# Side-chain choices in a nanobody against a DUF1871 protein

The target was a DUF1871 domain-containing protein from Eubacteriales. Its binding site consisted mostly of loops, with adjoining helical residues, and presented both hydrophobic and acidic side chains.

Target sequence: MKDIIMTIINDWDPIGLFPMAPTDEYISEIEKIQEVLKSNNYMTIGQLAFEINNIFLKTFGDEVYTKSLNECKKIAAEIINKVDEK

Starting nanobody (VHH) sequence: EVQLVESGGGLVQAGGSLRLFCAASGFTFPVELDAWLRQAPGKRREWVALIFASGTTLYAKSVKDRFTISRDNAKNTVSLQMNSLKPEDTAIYFCAKRHTAGGRAEASWGQGTQVTVSS

Here is the predicted structure of the unmutated complex.
């Protein structure tokens, strides 16, 4: 689960920290996303998108983190689809 | 050819101050982000201060309120004011510039300048 979330979040790079930062730079945010998924066995794309958006807003503020909720929905869908794969 | 050159490093006592400079030349593309990063012996490289093209700044928790990043577009320099220095700030400090080329994020780096903080 964490490796799936890390791959998706790092490819997204919503703050623009790569390639300068090491690959575990978003580990705190990734762990919060993982905890949210573990605490709700049937989280919707919309619910996860809201949580992702809030996690990055709280960490970086709205002057640095400027991604839209629609973009977060795309990221949430990728996470849910990959986590649900057999 | 793109070049970044850091200067201003040195030896300083704990509680002291240093100001680092990053001089840039040869850039022909928009810079999205200027960064100061550091690497201590045996540790991985970490960013400490960022200034975005918008002018918005962001600091790592370990240096917030002690370090200040500034950009002078007329001189094509980025600086890092480091106050209240601690021994754990000892590292090689690098400046970097992020840009997008051909749809890929890329970074240009300086060679680094040593900062040593004695207890």

Residues were numbered sequentially along each chain, without an antibody numbering scheme. All structures and binding outcomes were predicted by computer, and none was measured. Each variant was built from, and compared with, the best design up to that point, called the template.

## The CDR3 and CDR2 contacts

The substitution R98F replaced a CDR3 arginine that formed a salt bridge with target Asp13, hydrogen-bonded to the backbone of Gly16 and Phe18, and lay against Gly16 and Met20. The variant's predicted grip on the target loosened greatly, and no reliable bound structure emerged. A phenyl ring offered neither charge nor hydrogen-bond donors, which probably accounted for the loss.

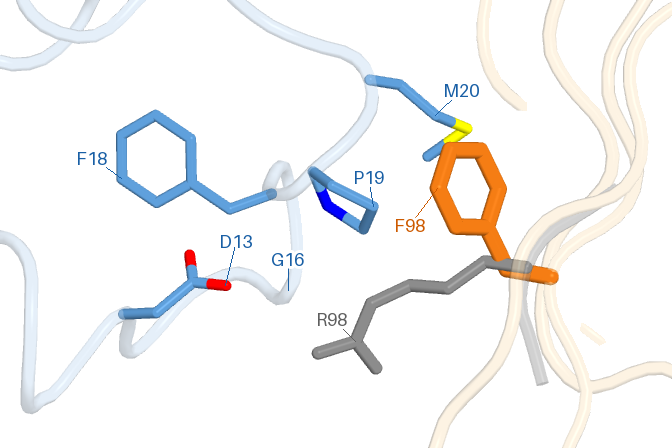
R98F laid onto the template's pose, with the old side chain in gray, the new one in orange, and target Asp13, Gly16, Phe18, Pro19 and Met20 in blue. The close-ups each come from a single predicted structure, whose polar contacts are dashed; the description keeps to bonds found in a majority of the models.

F52G and R98A together removed a CDR2 ring that rested on target Val64 and the arginine that engaged Asp13 and its loop. With both substitutions, the binder was predicted to grip far worse. Its position on the target became uncertain, and the damage could not be divided between the two changes.

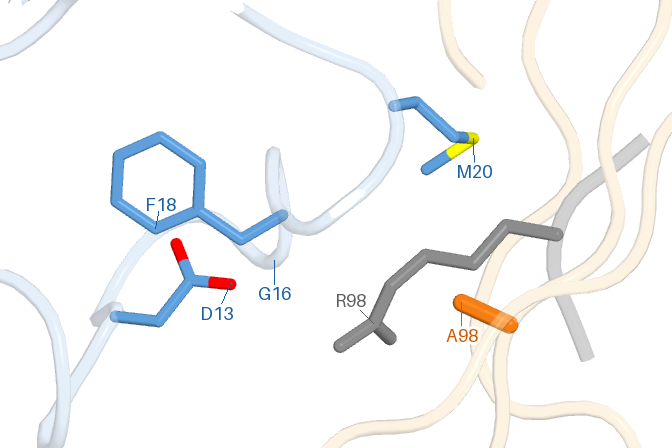
R98A beside target Asp13, Gly16, Phe18 and Met20.

A96W put tryptophan in place of a CDR3 alanine that touched target Met20. Computed binding dropped steeply, leaving no dependable model of the complex. Since a methyl group already reached the methionine, there was probably too little room for an indole.

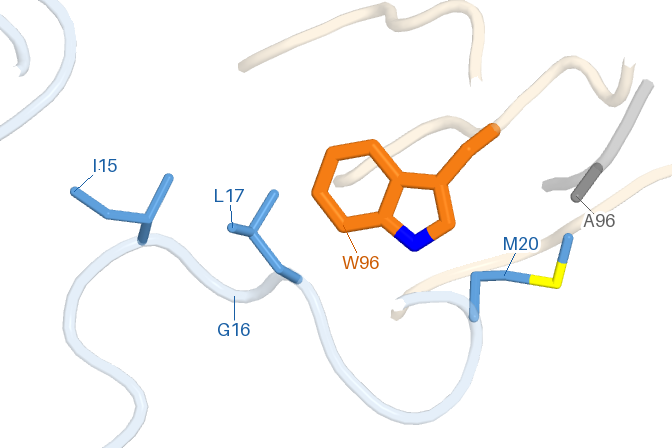
A96W beside target Ile15, Gly16, Leu17 and Met20.

L58R exchanged a CDR2 leucine that lay against target Phe60 and Val64. The substitution seemed to hurt predicted binding. The arginine's contacts could not be established, but a charged group was presumably a poor partner for these two nonpolar side chains.

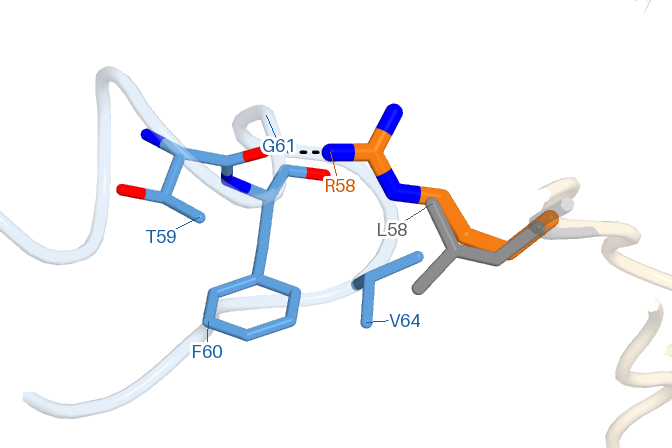
L58R beside target Thr59, Phe60, Gly61 and Val64.

## Around target Met20 and Val64

L33I moved the branch point of a CDR1 side chain that touched target Met20. The modelled grip tightened. Ile33 kept that contact and also reached target Gly16, while binder Ala35 came against the methionine. Because the two isomers were alike in size and hydrophobicity, shape was the likely reason. This variant became the template.

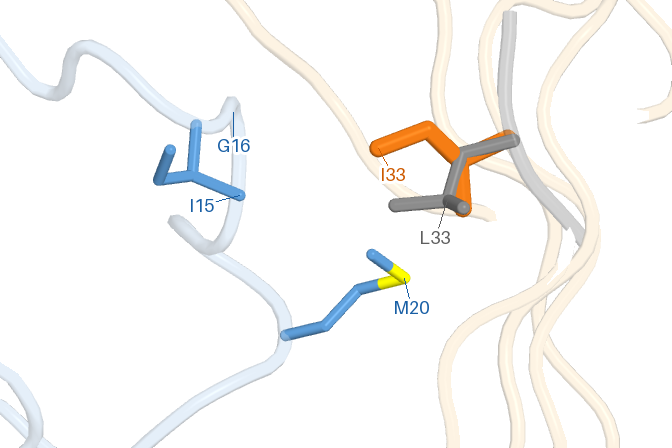
L33I beside target Ile15, Gly16 and Met20.

F52L replaced the binder's ring next to target Val64 with a smaller aliphatic group. With leucine there, the binder was expected to grip far worse, and it could not be placed with confidence. Hydrophobicity alone was apparently insufficient, suggesting that the ring's reach or flat face mattered.

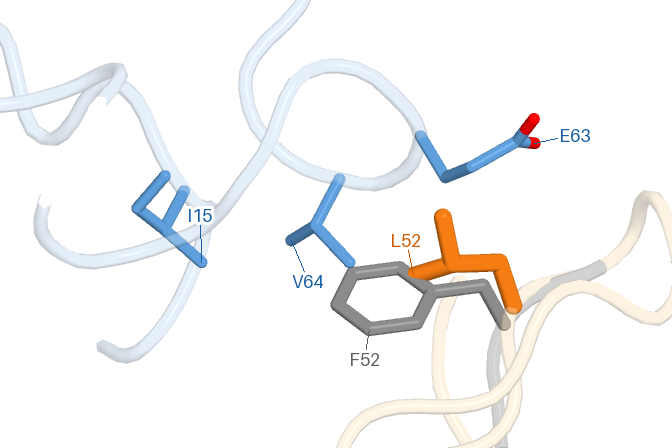
F52L beside target Ile15, Glu63 and Val64.

I33V and T56A trimmed two binder residues, the isoleucine against target Gly16 and Met20 and a CDR2 threonine against target Glu63. Predicted binding rose, and both substitutions entered the template. Val33 retained only Met20, while Ala56 still touched Glu63. Elsewhere, binder Phe52 gained target Ile15, binder Trp47 traded packing against target Leu17 for packing against Glu25, and binder Arg45 lost a hydrogen bond to the Met20 backbone. The interface seemed to have resettled, but neither substitution could be credited alone.

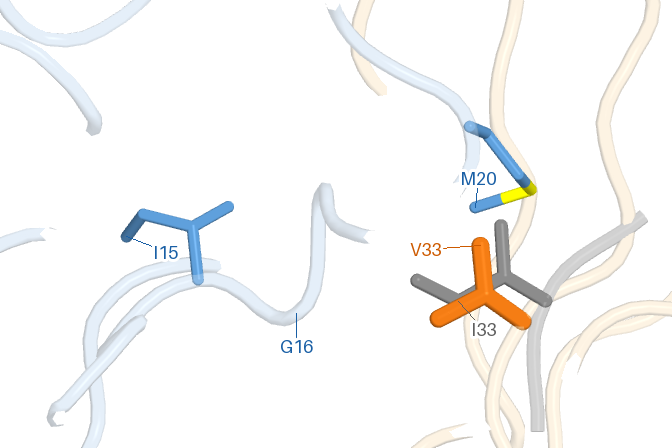
I33V beside target Ile15, Gly16 and Met20.

T57I and R98S changed a CDR2 threonine that only grazed target Val64 and the arginine paired with target Asp13. In the prediction, the pair seemed to hurt binding badly. Ile57 remained peripheral, whereas Ser98 touched only target Met20, giving up the salt bridge and backbone hydrogen bonds. That loss was the likelier cause, although this variant did not isolate it.

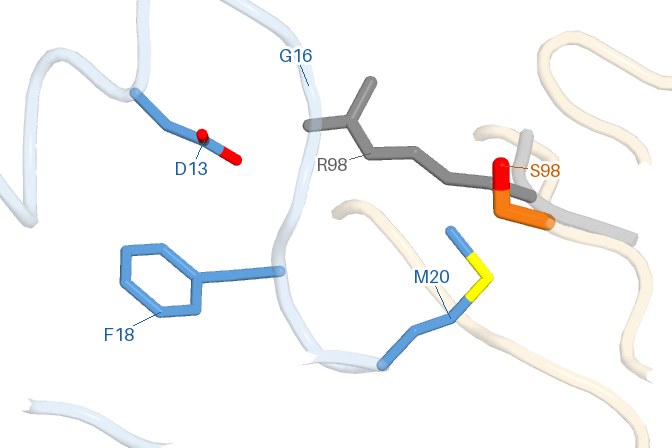
R98S beside target Asp13, Gly16, Phe18 and Met20.

## The CDR1 surface

V33Y introduced an aromatic ring where the binder's valine met target Met20. The computed grip loosened sharply, and no trustworthy arrangement of the complex was obtained. Tyrosine was probably too bulky for a space that had accommodated leucine, isoleucine and valine.

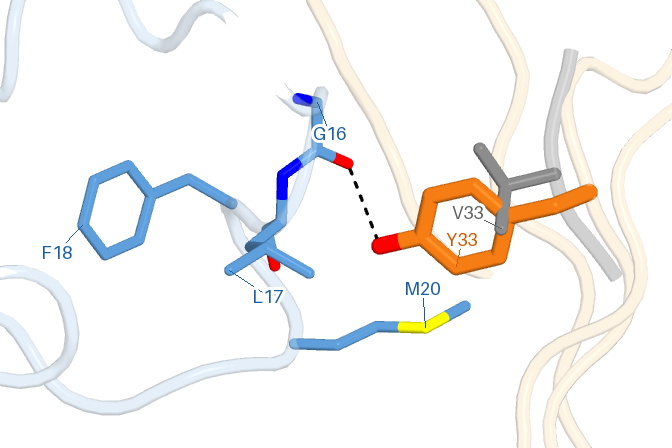
V33Y beside target Gly16, Leu17, Phe18 and Met20.

A35Q lengthened another CDR1 side chain in contact with target Met20. With glutamine there, the binder was predicted to grip far worse. The new contacts were unresolved, but a long side chain ending in a polar amide plausibly crowded the methionine's nonpolar surroundings.

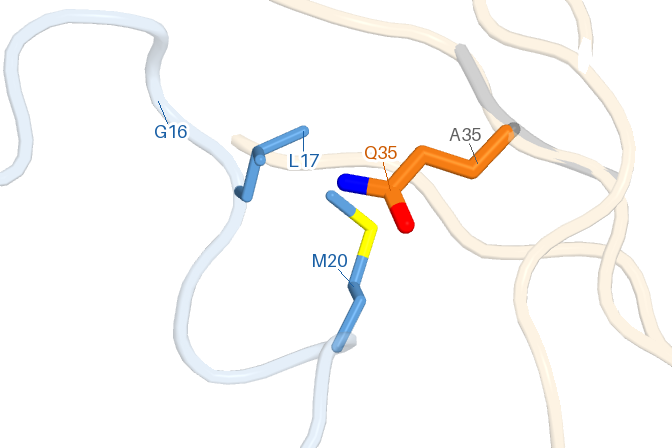
A35Q laid onto the template's pose, with target Gly16, Leu17 and Met20.

V33P placed proline at the binder position where valine touched target Met20. Modelled binding dropped heavily. Pro33 made no consistent contact with the target, and binder Leu58 lost its contact with target Val64. Proline's constrained backbone and lack of an amide hydrogen may have distorted CDR1 and shifted the binder.

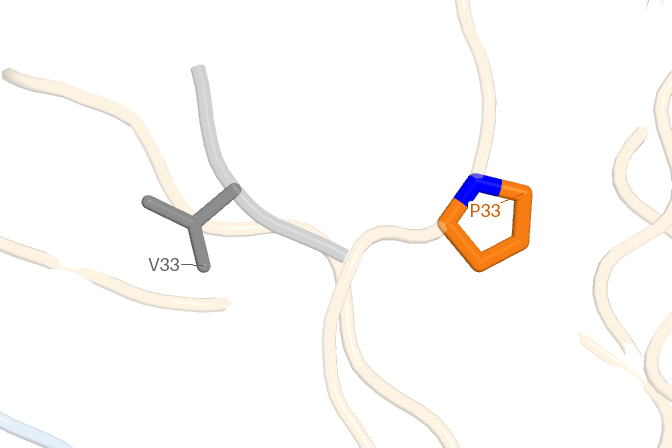
V33P with the template laid onto the new pose, where no target residue lay close enough to be drawn.

V33I and E106D enlarged the valine beside target Met20 and shortened a CDR3 glutamate that only brushed target Pro19. Together they seemed to help predicted binding, and both were carried into the template. Ile33 again reached target Gly16 as well as Met20, while Asp106 stayed at the fringe of Pro19. The added packing offered a plausible explanation, but a contribution from E106D could not be excluded.

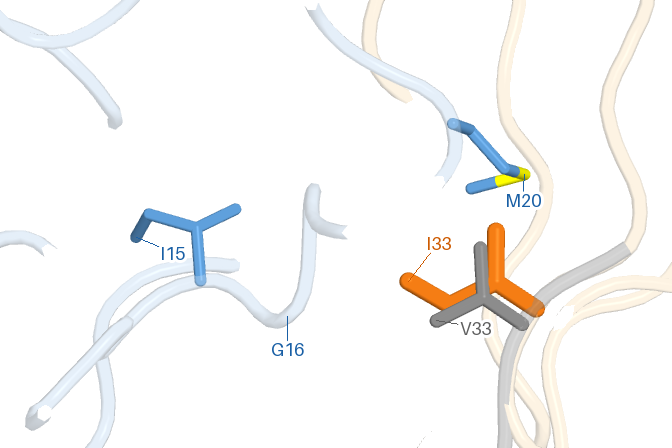
V33I beside target Ile15, Gly16 and Met20.

I33L returned leucine to the position where isoleucine touched target Gly16 and Met20. The predicted grip loosened. Leu33 kept only Met20, and binder Ala35 lost its contact with that methionine, although binder Ala107 gained one. This mirrored L33I in a different background and supported the inference that isoleucine's branching fitted the target loop better.

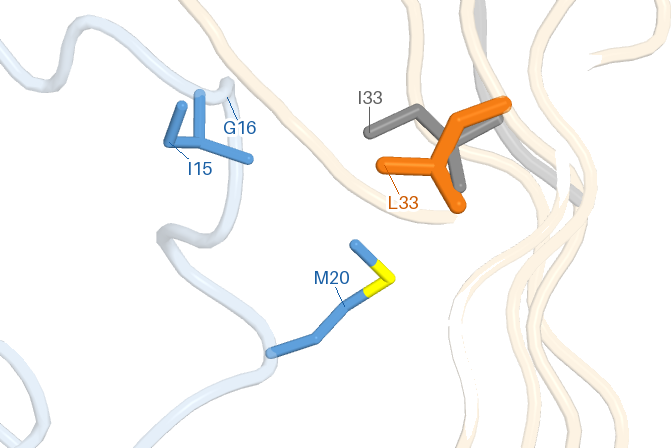
I33L beside target Ile15, Gly16 and Met20.

## The CDR2 surface and its neighbours

I33V and F52P altered the isoleucine against target Gly16 and Met20 and the phenylalanine against target Ile15 and Val64. With this pair, the binder was expected to grip far worse, and its placement was unreliable. Suspicion fell mainly on proline, because Val33 had served in an earlier template, but the two effects were not separated.

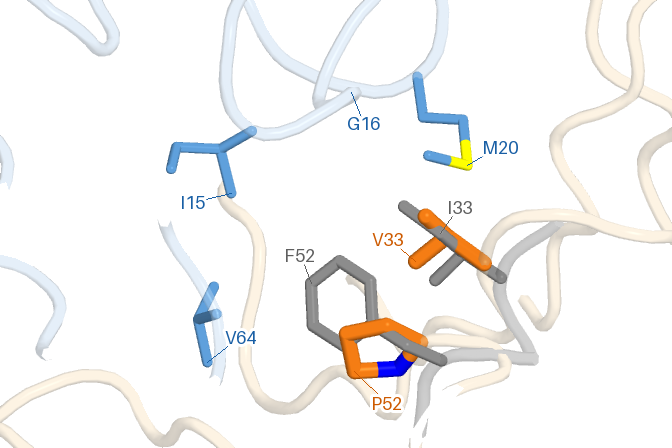
I33V and F52P beside target Ile15, Gly16, Met20 and Val64.

I33V and L58D combined the same trimming beside target Gly16 and Met20 with replacement of the leucine on target Phe60 and Val64. Computed binding fell a long way. Val33 held only Met20, and Asp58 scarcely reached Phe60. Binder Leu50 gained packing against target Leu17, while binder Arg44 lost it against target Pro22. As with L58R, a charge beside a hydrophobic patch was the probable problem, though I33V may have contributed.

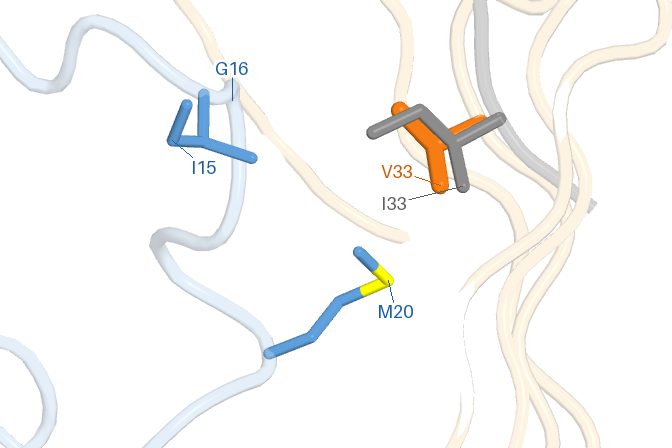
I33V beside target Ile15, Gly16 and Met20.

F52D put a short carboxylate in place of the ring that lay on target Ile15 and Val64. The substitution seemed to hurt modelled binding severely. Asp52 made only glancing contact with target Glu63 and Val64, and renewed packing of binder Trp47 against target Leu17 did not compensate. Loss of the ring was the likely cause, perhaps compounded by repulsion from Glu63.

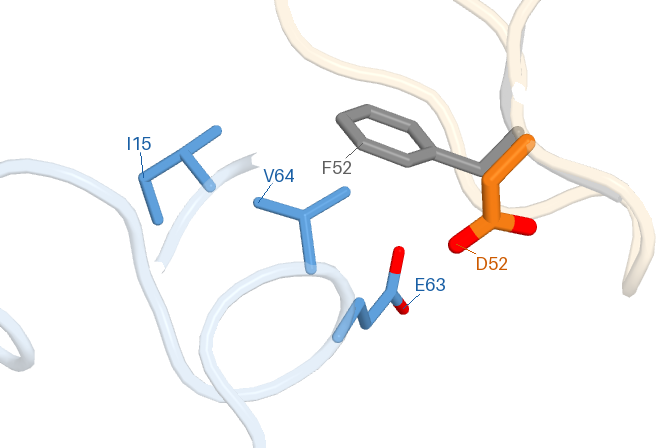
F52D beside target Ile15, Glu63 and Val64.

F52R and A96I changed both the ring on target Ile15 and Val64 and the alanine on target Met20. The variant's predicted grip loosened greatly, with no credible bound structure to inspect. Either a charge on the nonpolar surface or extra bulk beside the methionine could have been responsible, as could both.

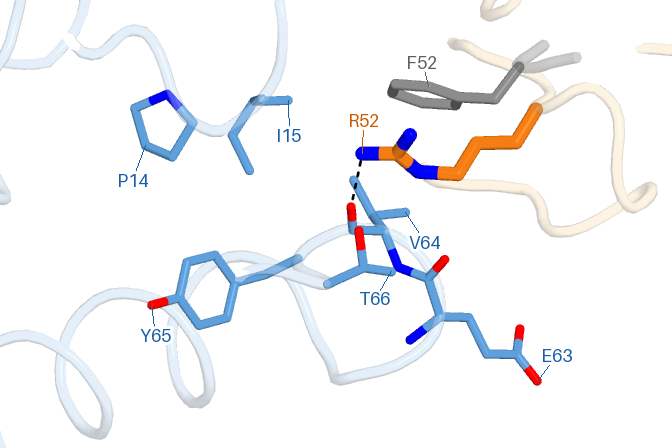
F52R beside target Pro14, Ile15, Glu63, Val64, Tyr65 and Thr66.

## Along the target loop from Asp13 to Met20

R98E reversed the charge of the binder arginine that paired with target Asp13 and bonded to the backbone of Gly16 and Phe18. With glutamate there, the binder was predicted to grip far worse and could not be positioned reliably. A carboxylate could not donate those hydrogen bonds, and it probably repelled Asp13 as well.

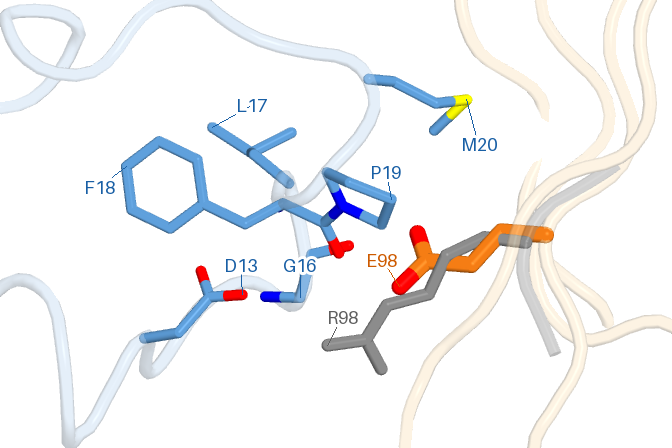
R98E beside target Asp13, Gly16, Leu17, Phe18, Pro19 and Met20.

L50W enlarged a CDR2 leucine that only just reached target Leu17. Predicted binding dropped steeply. Yet Trp50 lay against target Leu17 and Met20, and binder Ala107 also gained contact with the methionine. The contacts did not explain the result, a reminder that additional packing need not mean a better fit.

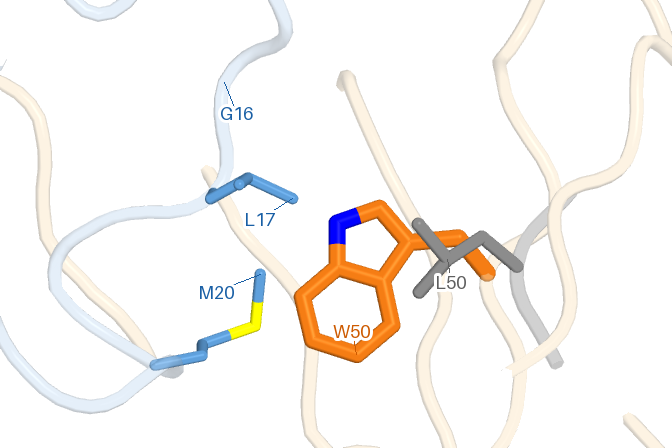
L50W beside target Gly16, Leu17 and Met20.

## The interface as a whole

The highest-ranked design was the template established by V33I and E106D. It differed from the starting nanobody by L33I, T56A and E106D. Its predicted binding was far better than that of the start, and its interface was modelled with confidence.

Final sequence: EVQLVESGGGLVQAGGSLRLFCAASGFTFPVEIDAWLRQAPGKRREWVALIFASGATLYAKSVKDRFTISRDNAKNTVSLQMNSLKPEDTAIYFCAKRHTAGGRADASWGQGTQVTVSS

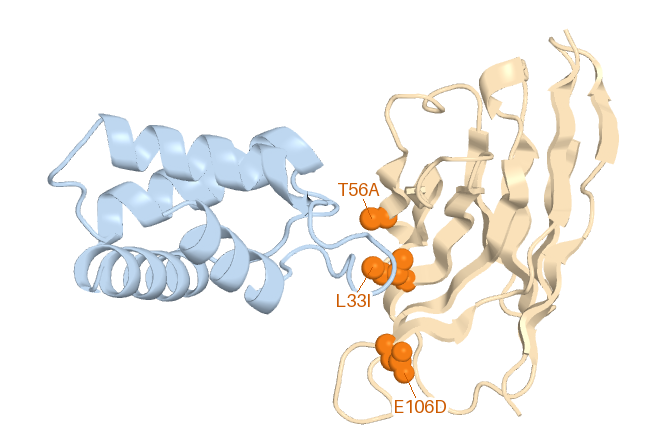
The whole final complex, with the target in pale blue, the binder in pale orange and the side chains that differed from the start as orange spheres.

The predictions favored a binder that surrounded target Met20 with nonpolar side chains of the appropriate size. Binder Ile33, Ala35 and Ala96 did this alongside framework Leu37 and Trp109. Isoleucine outranked leucine at position 33, where valine was also accommodated, and positions 35 and 96 appeared to need small residues. On the same target loop, binder Arg98 supplied a salt bridge to Asp13 and hydrogen bonds to the backbone, and every variant lacking it ranked far lower.

In CDR2, the predictions favored the aromatic Phe52 against target Ile15 and Val64, and the hydrophobic Leu58 against target Phe60 and Val64. Binder Ala56 and Asp106 belonged to the best design, although neither was tested alone. Framework Arg44 and Trp47 added a salt bridge to target Asp24 and a hydrogen bond to target Glu25, respectively, but were never varied.

The binder changes to avoid, on this computed evidence, were replacement of Arg98 or Phe52, a charge at position 58, tyrosine or proline at 33, and added bulk at 35, 50 or 96.